The target is a DUF4219 domain-containing protein from rosids.

Target sequence: MASDSNSLPPPPVFAGENYDLWAAKMRTYLRAQSLWEVVENGSNPAPLPDNPTMAQVRFHSDEVAKEGRALAIIQAAVHDDVFIKILNLDTAKEAWDKLKEEFQGSERTRRMKVLNLRREFEAIKMKEAETVKEFADRLSKVVTQIRLLGEELSDQRVVEKILVCLPERFESKKV

Starting binder sequence: MSEKERDYARLISRASEQIRKLREEAEHLRENGKDSKELEDMAEFLEPVLKFAERQLEKLEAEQ

Here is the predicted structure of the unmutated complex.
Amino acid sequence: MASDSNSLPPPPVFAGENYDLWAAKMRTYLRAQSLWEVVENGSNPAPLPDNPTMAQVRFHSDEVAKEGRALAIIQAAVHDDVFIKILNLDTAKEAWDKLKEEFQGSERTRRMKVLNLRREFEAIKMKEAETVKEFADRLSKVVTQIRLLGEELSDQRVVEKILVCLPERFESKKV
Amino acid sequence: MSEKERDYARLISRASEQIRKLREEAEHLRENGKDSKELEDMAEFLEPVLKFAERQLEKLEAEQ
């Protein structure tokens, strides 16, 4: 059995951008675990009869376990900000359908977010009253958001930006 | 030498120079009894930036 343990690569993490790409990769991952049917179609195994055979007990238990594994995989594959939307859902199908409903949106919305973040990145400078830590946190947040939306922003470009963002108080004045 | 190698060499030079200037100015402030913490914090913030650029250049040179 594949698990969330050390033996498998982590599933792709969804932070609210590029849903179609994430969903396609996630579907492939769930298929590789033999869990996609539970996610797509749901799992509602018939209740056990009063005197079940060992085979009936085993089959029921296996189906219940697939549901739990599928839900756990989906929950592990989303950022905390997204997880809140599925926190109270009890099945993998409910969680998946909720993510689809919330995030299967137009490319236009993603592109507008990217444009605003890139504008913020290009305009960012350390503020007069801002500490070094506050600046580093603010820059890191913008960089992370851009990358999570699937846009390319190299470490080299970030390093170059840091070097140009230093305010005048870190430079010698000419007299 | 590749274009990427030249780019990282420039970043190393710029980061090294900035760190050196910040530490010299911080020392000057300390000698005059003034608060140097912000300059020291900035130099420490830039150290990982310099180390990243140095590591990237080393990787590129090893690939030759």

All structures and binding changes described here are computational predictions, not experimental observations.

When L39F is modeled, the complex with the target is stabilized. Leu39, on the binder's second helix, lies against the target's Phe170, and phenylalanine keeps the same partner. The larger aromatic side chain probably covers the Phe170 ring more fully than leucine can. L39F becomes part of the parent sequence.

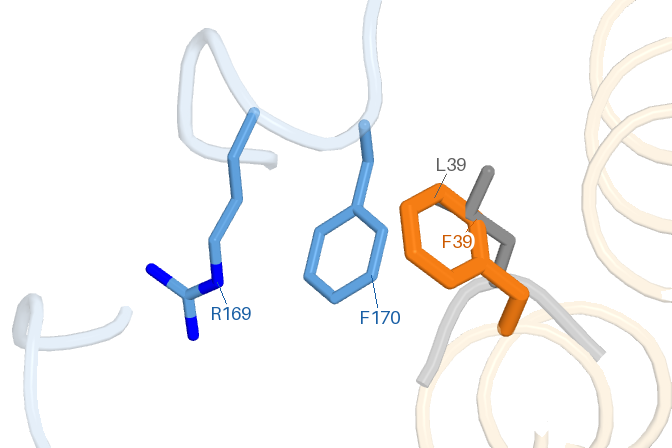
L39F beside target Arg169 and Phe170, with the old side chain in gray, the new one in orange and target residues in blue. The close-ups each come from a single predicted structure, whose polar contacts are dashed; the discussion ignores those that don't recur across predictions.

Predicted binding after R14Y+F39K+F52Y is weaker. In the parent, binder Arg14 touches target Leu163 and hydrogen-bonds to its backbone, Phe39 meets target Phe170, and Phe52 rests on target Asp155 and Val159. The mutant cannot be placed reliably, so its contacts are unknown. A charged lysine beside Phe170 is a plausible cost, but either tyrosine could also contribute. The parent sequence stands.

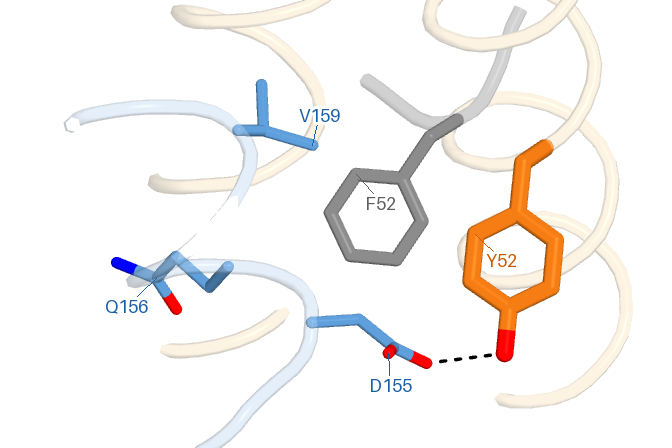
F52Y with target Asp155, Gln156 and Val159.

Computed against the parent sequence, L11A is negative for binding. Leu11, on the binder's first helix, sits against target Val159 and Glu160. No dependable arrangement emerges for the mutant, but a methyl group is probably too short to fill the space that leucine occupies over the nonpolar valine. Leu11 stays.

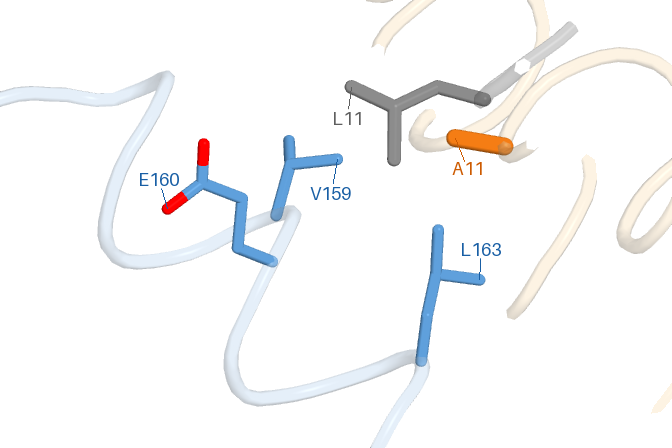
L11A with target Val159, Glu160 and Leu163.

As for K4E+M42A, the binder is predicted to end up binding far better. Met42, on the second helix, reaches target Met126, Val132, Leu166 and Phe170, whereas alanine meets only Phe170. On the first helix, Lys4 has no consistent partner, and glutamate just grazes target Gln156.

The interface also shifts elsewhere. Binder Gln18 gains a hydrogen bond to the backbone of target Leu163 and a contact with Pro167, and binder Glu38 gains a salt bridge to target Lys173. Binder Asp41 and Phe45 let go of target Val132 and Phe135, respectively. A smaller residue at 42 may let the helices settle more favorably, though its effect cannot be separated from that of the charge reversal at 4. Both mutations are carried forward.

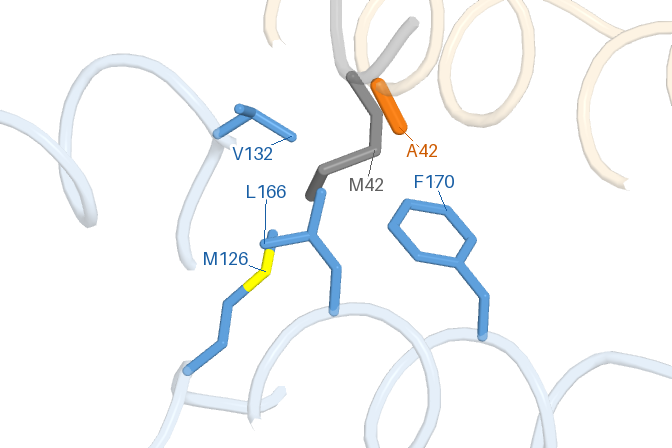
M42A with target Met126, Val132, Leu166 and Phe170.

For E4S+L46M, the computed verdict is a large loss. Ser4 gives up the glancing contact with target Gln156. On the second helix, Leu46 touches target Leu166, and methionine extends to Leu163 as well. Meanwhile binder Ala15 loses Leu163, and binder Val49 picks up target Ile162. The longer methionine may crowd the first helix away from Leu163, but the serine could share the blame. Neither mutation is kept.

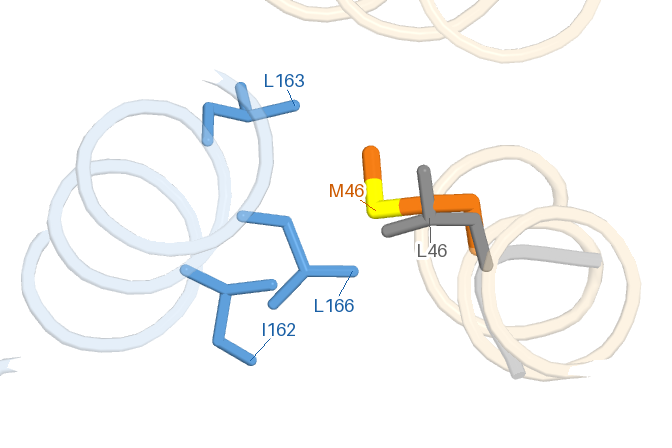
L46M with target Ile162, Leu163 and Leu166.

Adding F45Q+V49G to the binder should make binding much weaker, by prediction. In the parent, Phe45 spans target Val132, Ala136, Ile162 and Leu166, while Val49, a turn along the second helix, meets target Val159. The mutant has no trustworthy bound structure. Polar glutamine is probably a poor match for this hydrophobic patch, and glycine both removes a side chain and tends to destabilize helices. The parent sequence is unchanged.

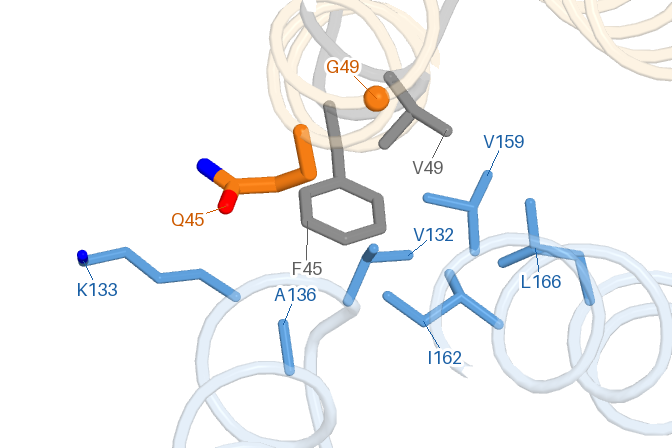
F45Q+V49G with target Val132, Lys133, Ala136, Val159, Ile162 and Leu166.

When E25K is modeled, the stability of the complex is essentially unaffected. Glu25, on the first helix, lies against Lys174 in a target loop, and lysine at this position finds no lasting partner. Since reversing the charge beside a target lysine costs so little, the original contact probably contributes little. The mutation is not adopted.

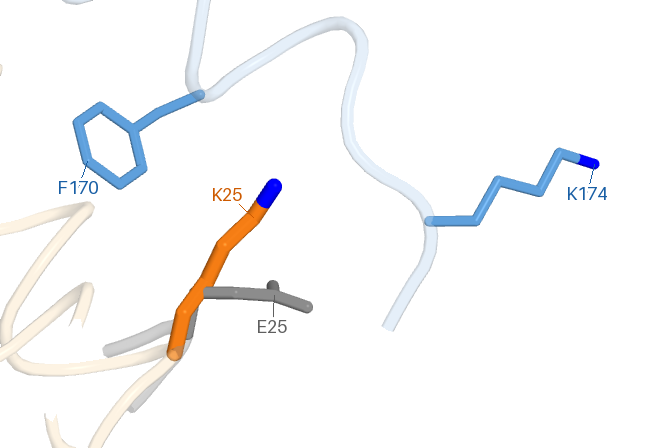
E25K with target Phe170 and Lys174.

Binding after Q18L+F39L+A42M is predicted to be much weaker. Leu18 cannot make glutamine's hydrogen bond to the backbone of target Leu163, and only skims Leu163, Leu166, Phe170 and Glu171. Binder Leu39 keeps target Phe170 but loses the contact that Phe39 has by now made with Lys173. Met42 again reaches target Met126, Val132 and Leu166, and the earlier contacts of binder Asp41 and Phe45 return.

Elsewhere, binder Ala15 leaves target Leu163, the salt bridge from binder Glu38 to target Lys173 breaks, and the hydrogen bond to target Gln156 passes from binder Asp7 to Tyr8. Much of this reverses the shift seen with K4E+M42A, suggesting a return to a less favorable seating, although no single mutation can be held responsible. All three are dropped.

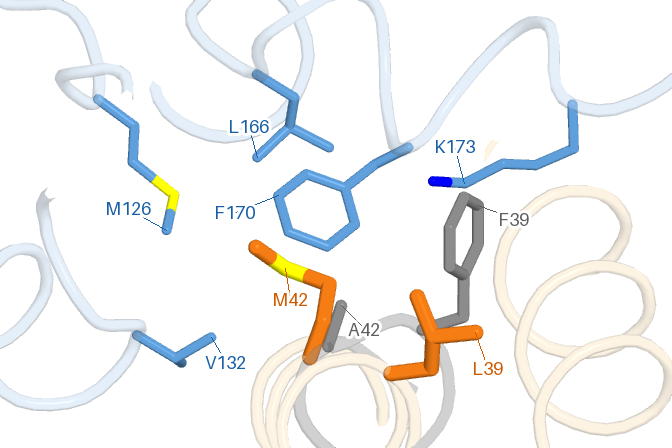
F39L+A42M with target Met126, Val132, Leu166, Phe170 and Lys173.

Compared with the parent sequence, Y8W+E25L+L29Y computes as positive for binding. All three positions are on the first helix. Tyr8 touches only target Gln156, while the broader tryptophan ring covers Asp155, Gln156 and Val159. Leu25 trades glutamate's contact with target Lys174 for a light brush against Lys173 and Lys174. Tyr29 hydrogen-bonds to the backbone of target Lys173, where Leu29 has no stable contact.

Binder Glu4 also gains a backbone hydrogen bond with target Gln156, and binder His28 meets target Val175. Binder Asp7 loses its bond to Gln156, and binder Phe45 loses target Leu166. The extra surface buried by tryptophan is a plausible source of the gain, but it is not tested alone. All three mutations enter the parent sequence.

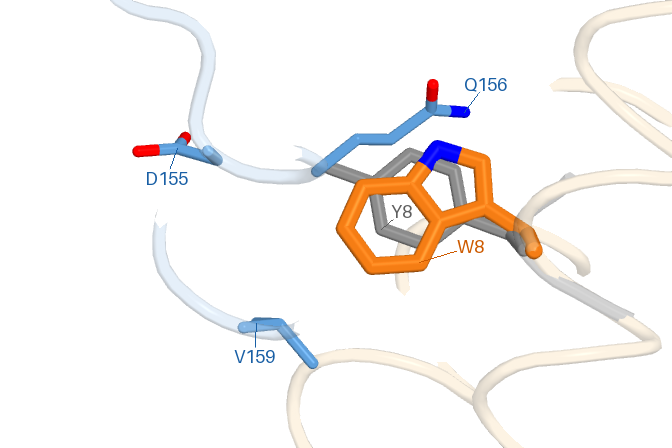
Y8W with target Asp155, Gln156 and Val159.

As for D7N, the binder is expected to bind about as well as before. Asp7, on the first helix, only brushes target Gln156, and asparagine forms a hydrogen bond with it. Such a bond may do little more than replace bonds to water, which would explain the lack of benefit. Asp7 remains.

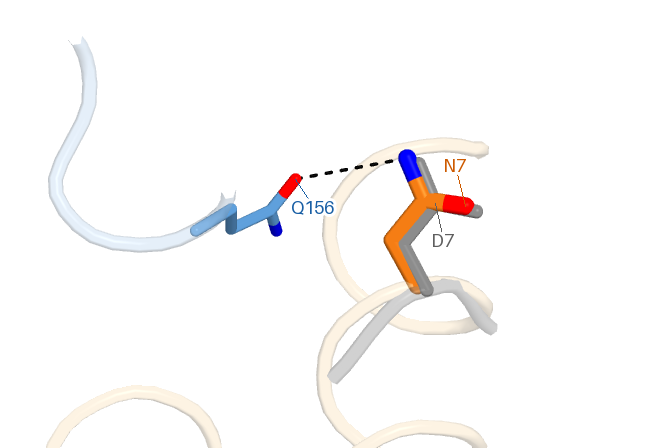
D7N with target Gln156.

The predicted verdict on D7L+L25M+A42M is a loss. Leu7 makes fuller contact with target Gln156, and Met25 lies against target Ser172 in place of Lys173 and Lys174. Met42 regains target Met126, Val132 and Leu166, while binder Glu38 and Asp41 settle against target Arg169 and Val132, respectively. However, binder Leu11 and Gln18 both lose target Leu163, and the Gln18 hydrogen bond goes too.

Both mutants that restore Met42 thus fare worse and lose first-helix contacts with Leu163. Its bulk may prop that helix away from the target, although other mutations accompany it each time. The parent sequence is retained.

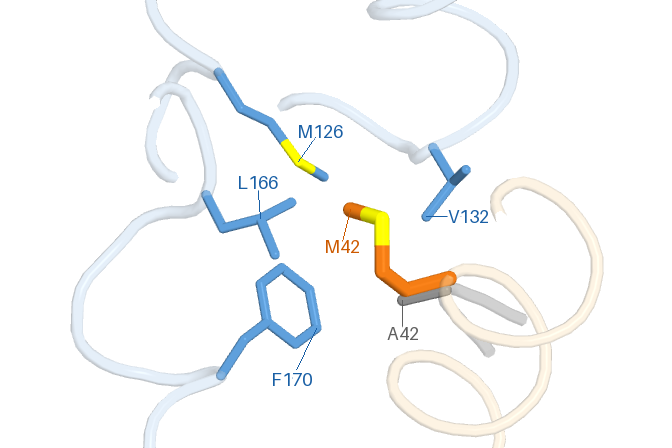
A42M with target Met126, Val132, Leu166 and Phe170.

Adding K21M to the binder should leave predicted binding about the same. Lys21, on the first helix, has no persistent contact with the target, and methionine only just reaches target Lys174. So marginal a contact probably buries too little surface to matter. Lys21 stays.

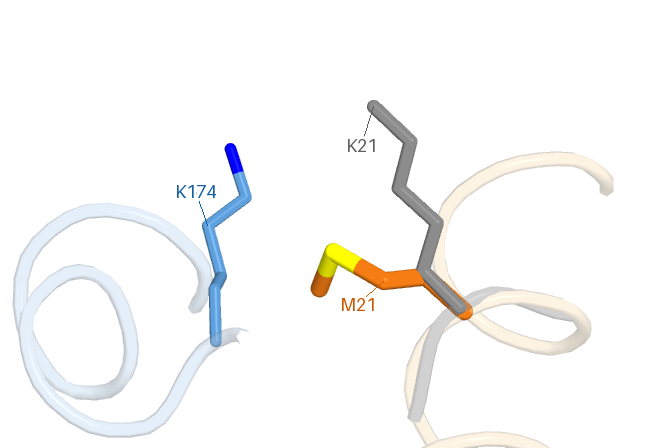
K21M with target Lys174.

When Y29H is modeled, the complex is about as stable as before. Histidine loses the hydrogen bond that binder Tyr29 makes to the backbone of target Lys173 and finds no regular partner in exchange. That bond therefore seems dispensable and is unlikely to be the main reason for the gain from Y8W+E25L+L29Y. The parent sequence keeps Tyr29.

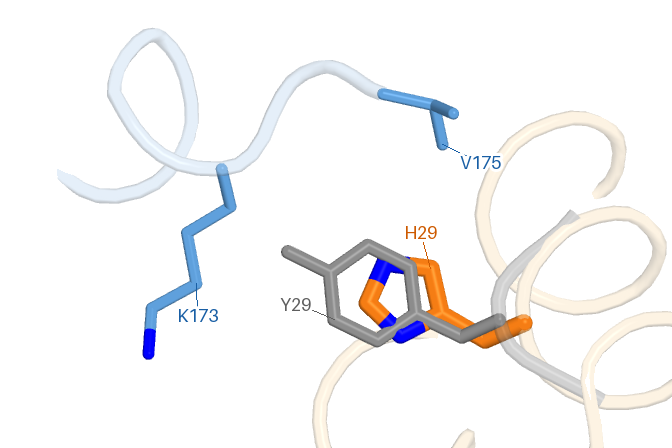
Y29H with target Lys173 and Val175.

Computed binding after E4V+F45M+L46I is much weaker. Val4 preserves the backbone hydrogen bond with target Gln156. Met45 keeps phenylalanine's contacts with target Val132, Ala136 and Ile162 and adds Leu166, which Ile46 also touches, as Leu46 does. Elsewhere, binder Leu11 loses target Leu163, and binder Tyr29 loses its apparently dispensable hydrogen bond.

These modest contact changes do not readily explain so large a drop. Flexible methionine may fit less snugly than a rigid ring, or beta-branched isoleucine may sit less well in the helix. None of the mutations is retained.

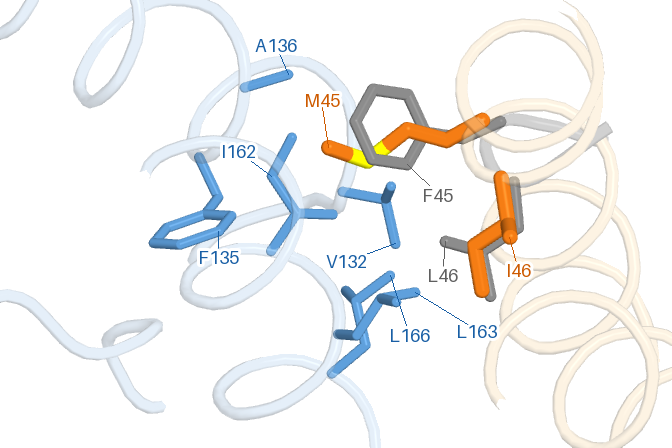
F45M+L46I with target Val132, Phe135, Ala136, Ile162, Leu163 and Leu166.

Modeled against the parent sequence, W8L+L22K+E38F is strongly negative for binding. In the parent, Trp8 covers target Asp155, Gln156 and Val159. Binder Leu22 and Glu38 both touch target Phe170, and Glu38 forms a salt bridge with target Arg169. The mutant's position on the target is too uncertain to assign contacts. Shrinking the tryptophan, placing a charge beside Phe170 and removing the acidic partner of Arg169 could each be costly. The set is discarded.

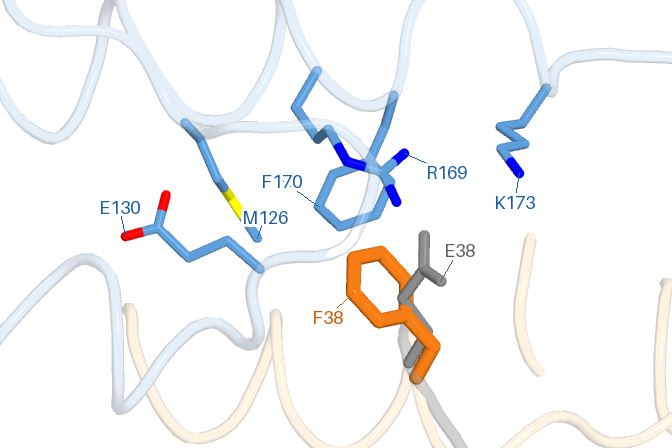
E38F, with the mutant overlaid on the parent's pose, near target Met126, Glu130, Arg169, Phe170 and Lys173.

As for F45L, the binder is predicted to end up binding worse. Leucine still touches target Val132 and Ala136 but no longer reaches Ile162. This single mutation suggests that hydrophobicity alone is not enough at binder position 45, and that the size and shape of the ring matter. The results for the mutants carrying glutamine or methionine here are consistent with that reading. Phe45 stays.

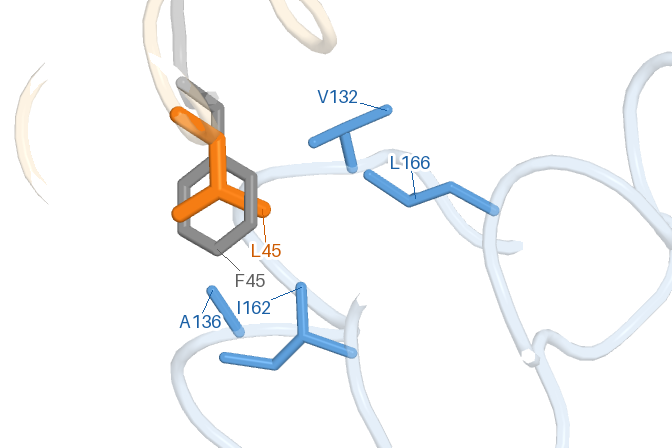
F45L with target Val132, Ala136, Ile162 and Leu166.

The best design overall is K4E+Y8W+E25L+L29Y+L39F+M42A. It is predicted to bind far better than the starting binder, and its interface is modeled with confidence.

Final binder sequence: MSEEERDWARLISRASEQIRKLRELAEHYRENGKDSKEFEDAAEFLEPVLKFAERQLEKLEAEQ

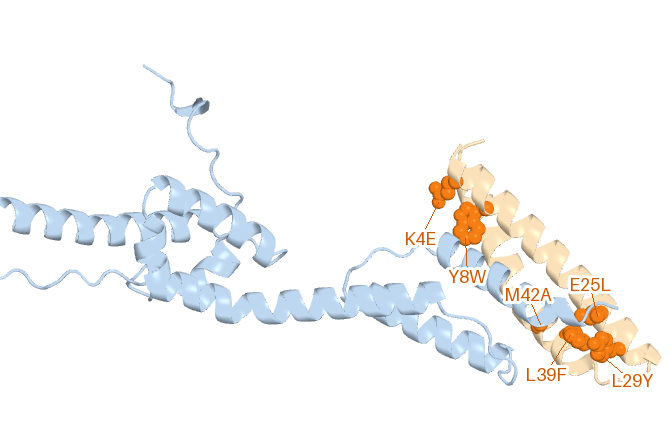
The final complex, with the target in pale blue, the binder in pale orange and side chains that differ from the start as orange spheres.

The predictions favor a binder whose two helices cover the target's hydrophobic surface, from Val132 and Ala136 across Val159, Ile162, Leu163 and Leu166 to Phe170. Single mutations give the clearest support to three binder residues: Leu11 for its nonpolar reach over target Val159, Phe39 for an aromatic ring against target Phe170, and Phe45 for a ring spanning target Val132, Ala136 and Ile162.

Combined mutations suggest, less certainly, a large aromatic residue at binder position 8, a small one at 42, leucine at 22 and 46, and valine at 49. The favored designs also keep binder Gln18 bonded to the backbone of target Leu163, and an acidic Glu38 paired with target Arg169. Binder positions 7, 21, 25 and 29 each tolerate a substitution with little predicted effect, so they appear to offer the most freedom.

The predictions argue against shrinking binder Leu11 or Phe45 and, more tentatively, against lysine facing target Phe170, glycine at binder position 49 and methionine at 42 or 46. Those methionines reach more of the target, yet the designs favored for binding are the ones without them, in which the first helix stays seated on target Leu163.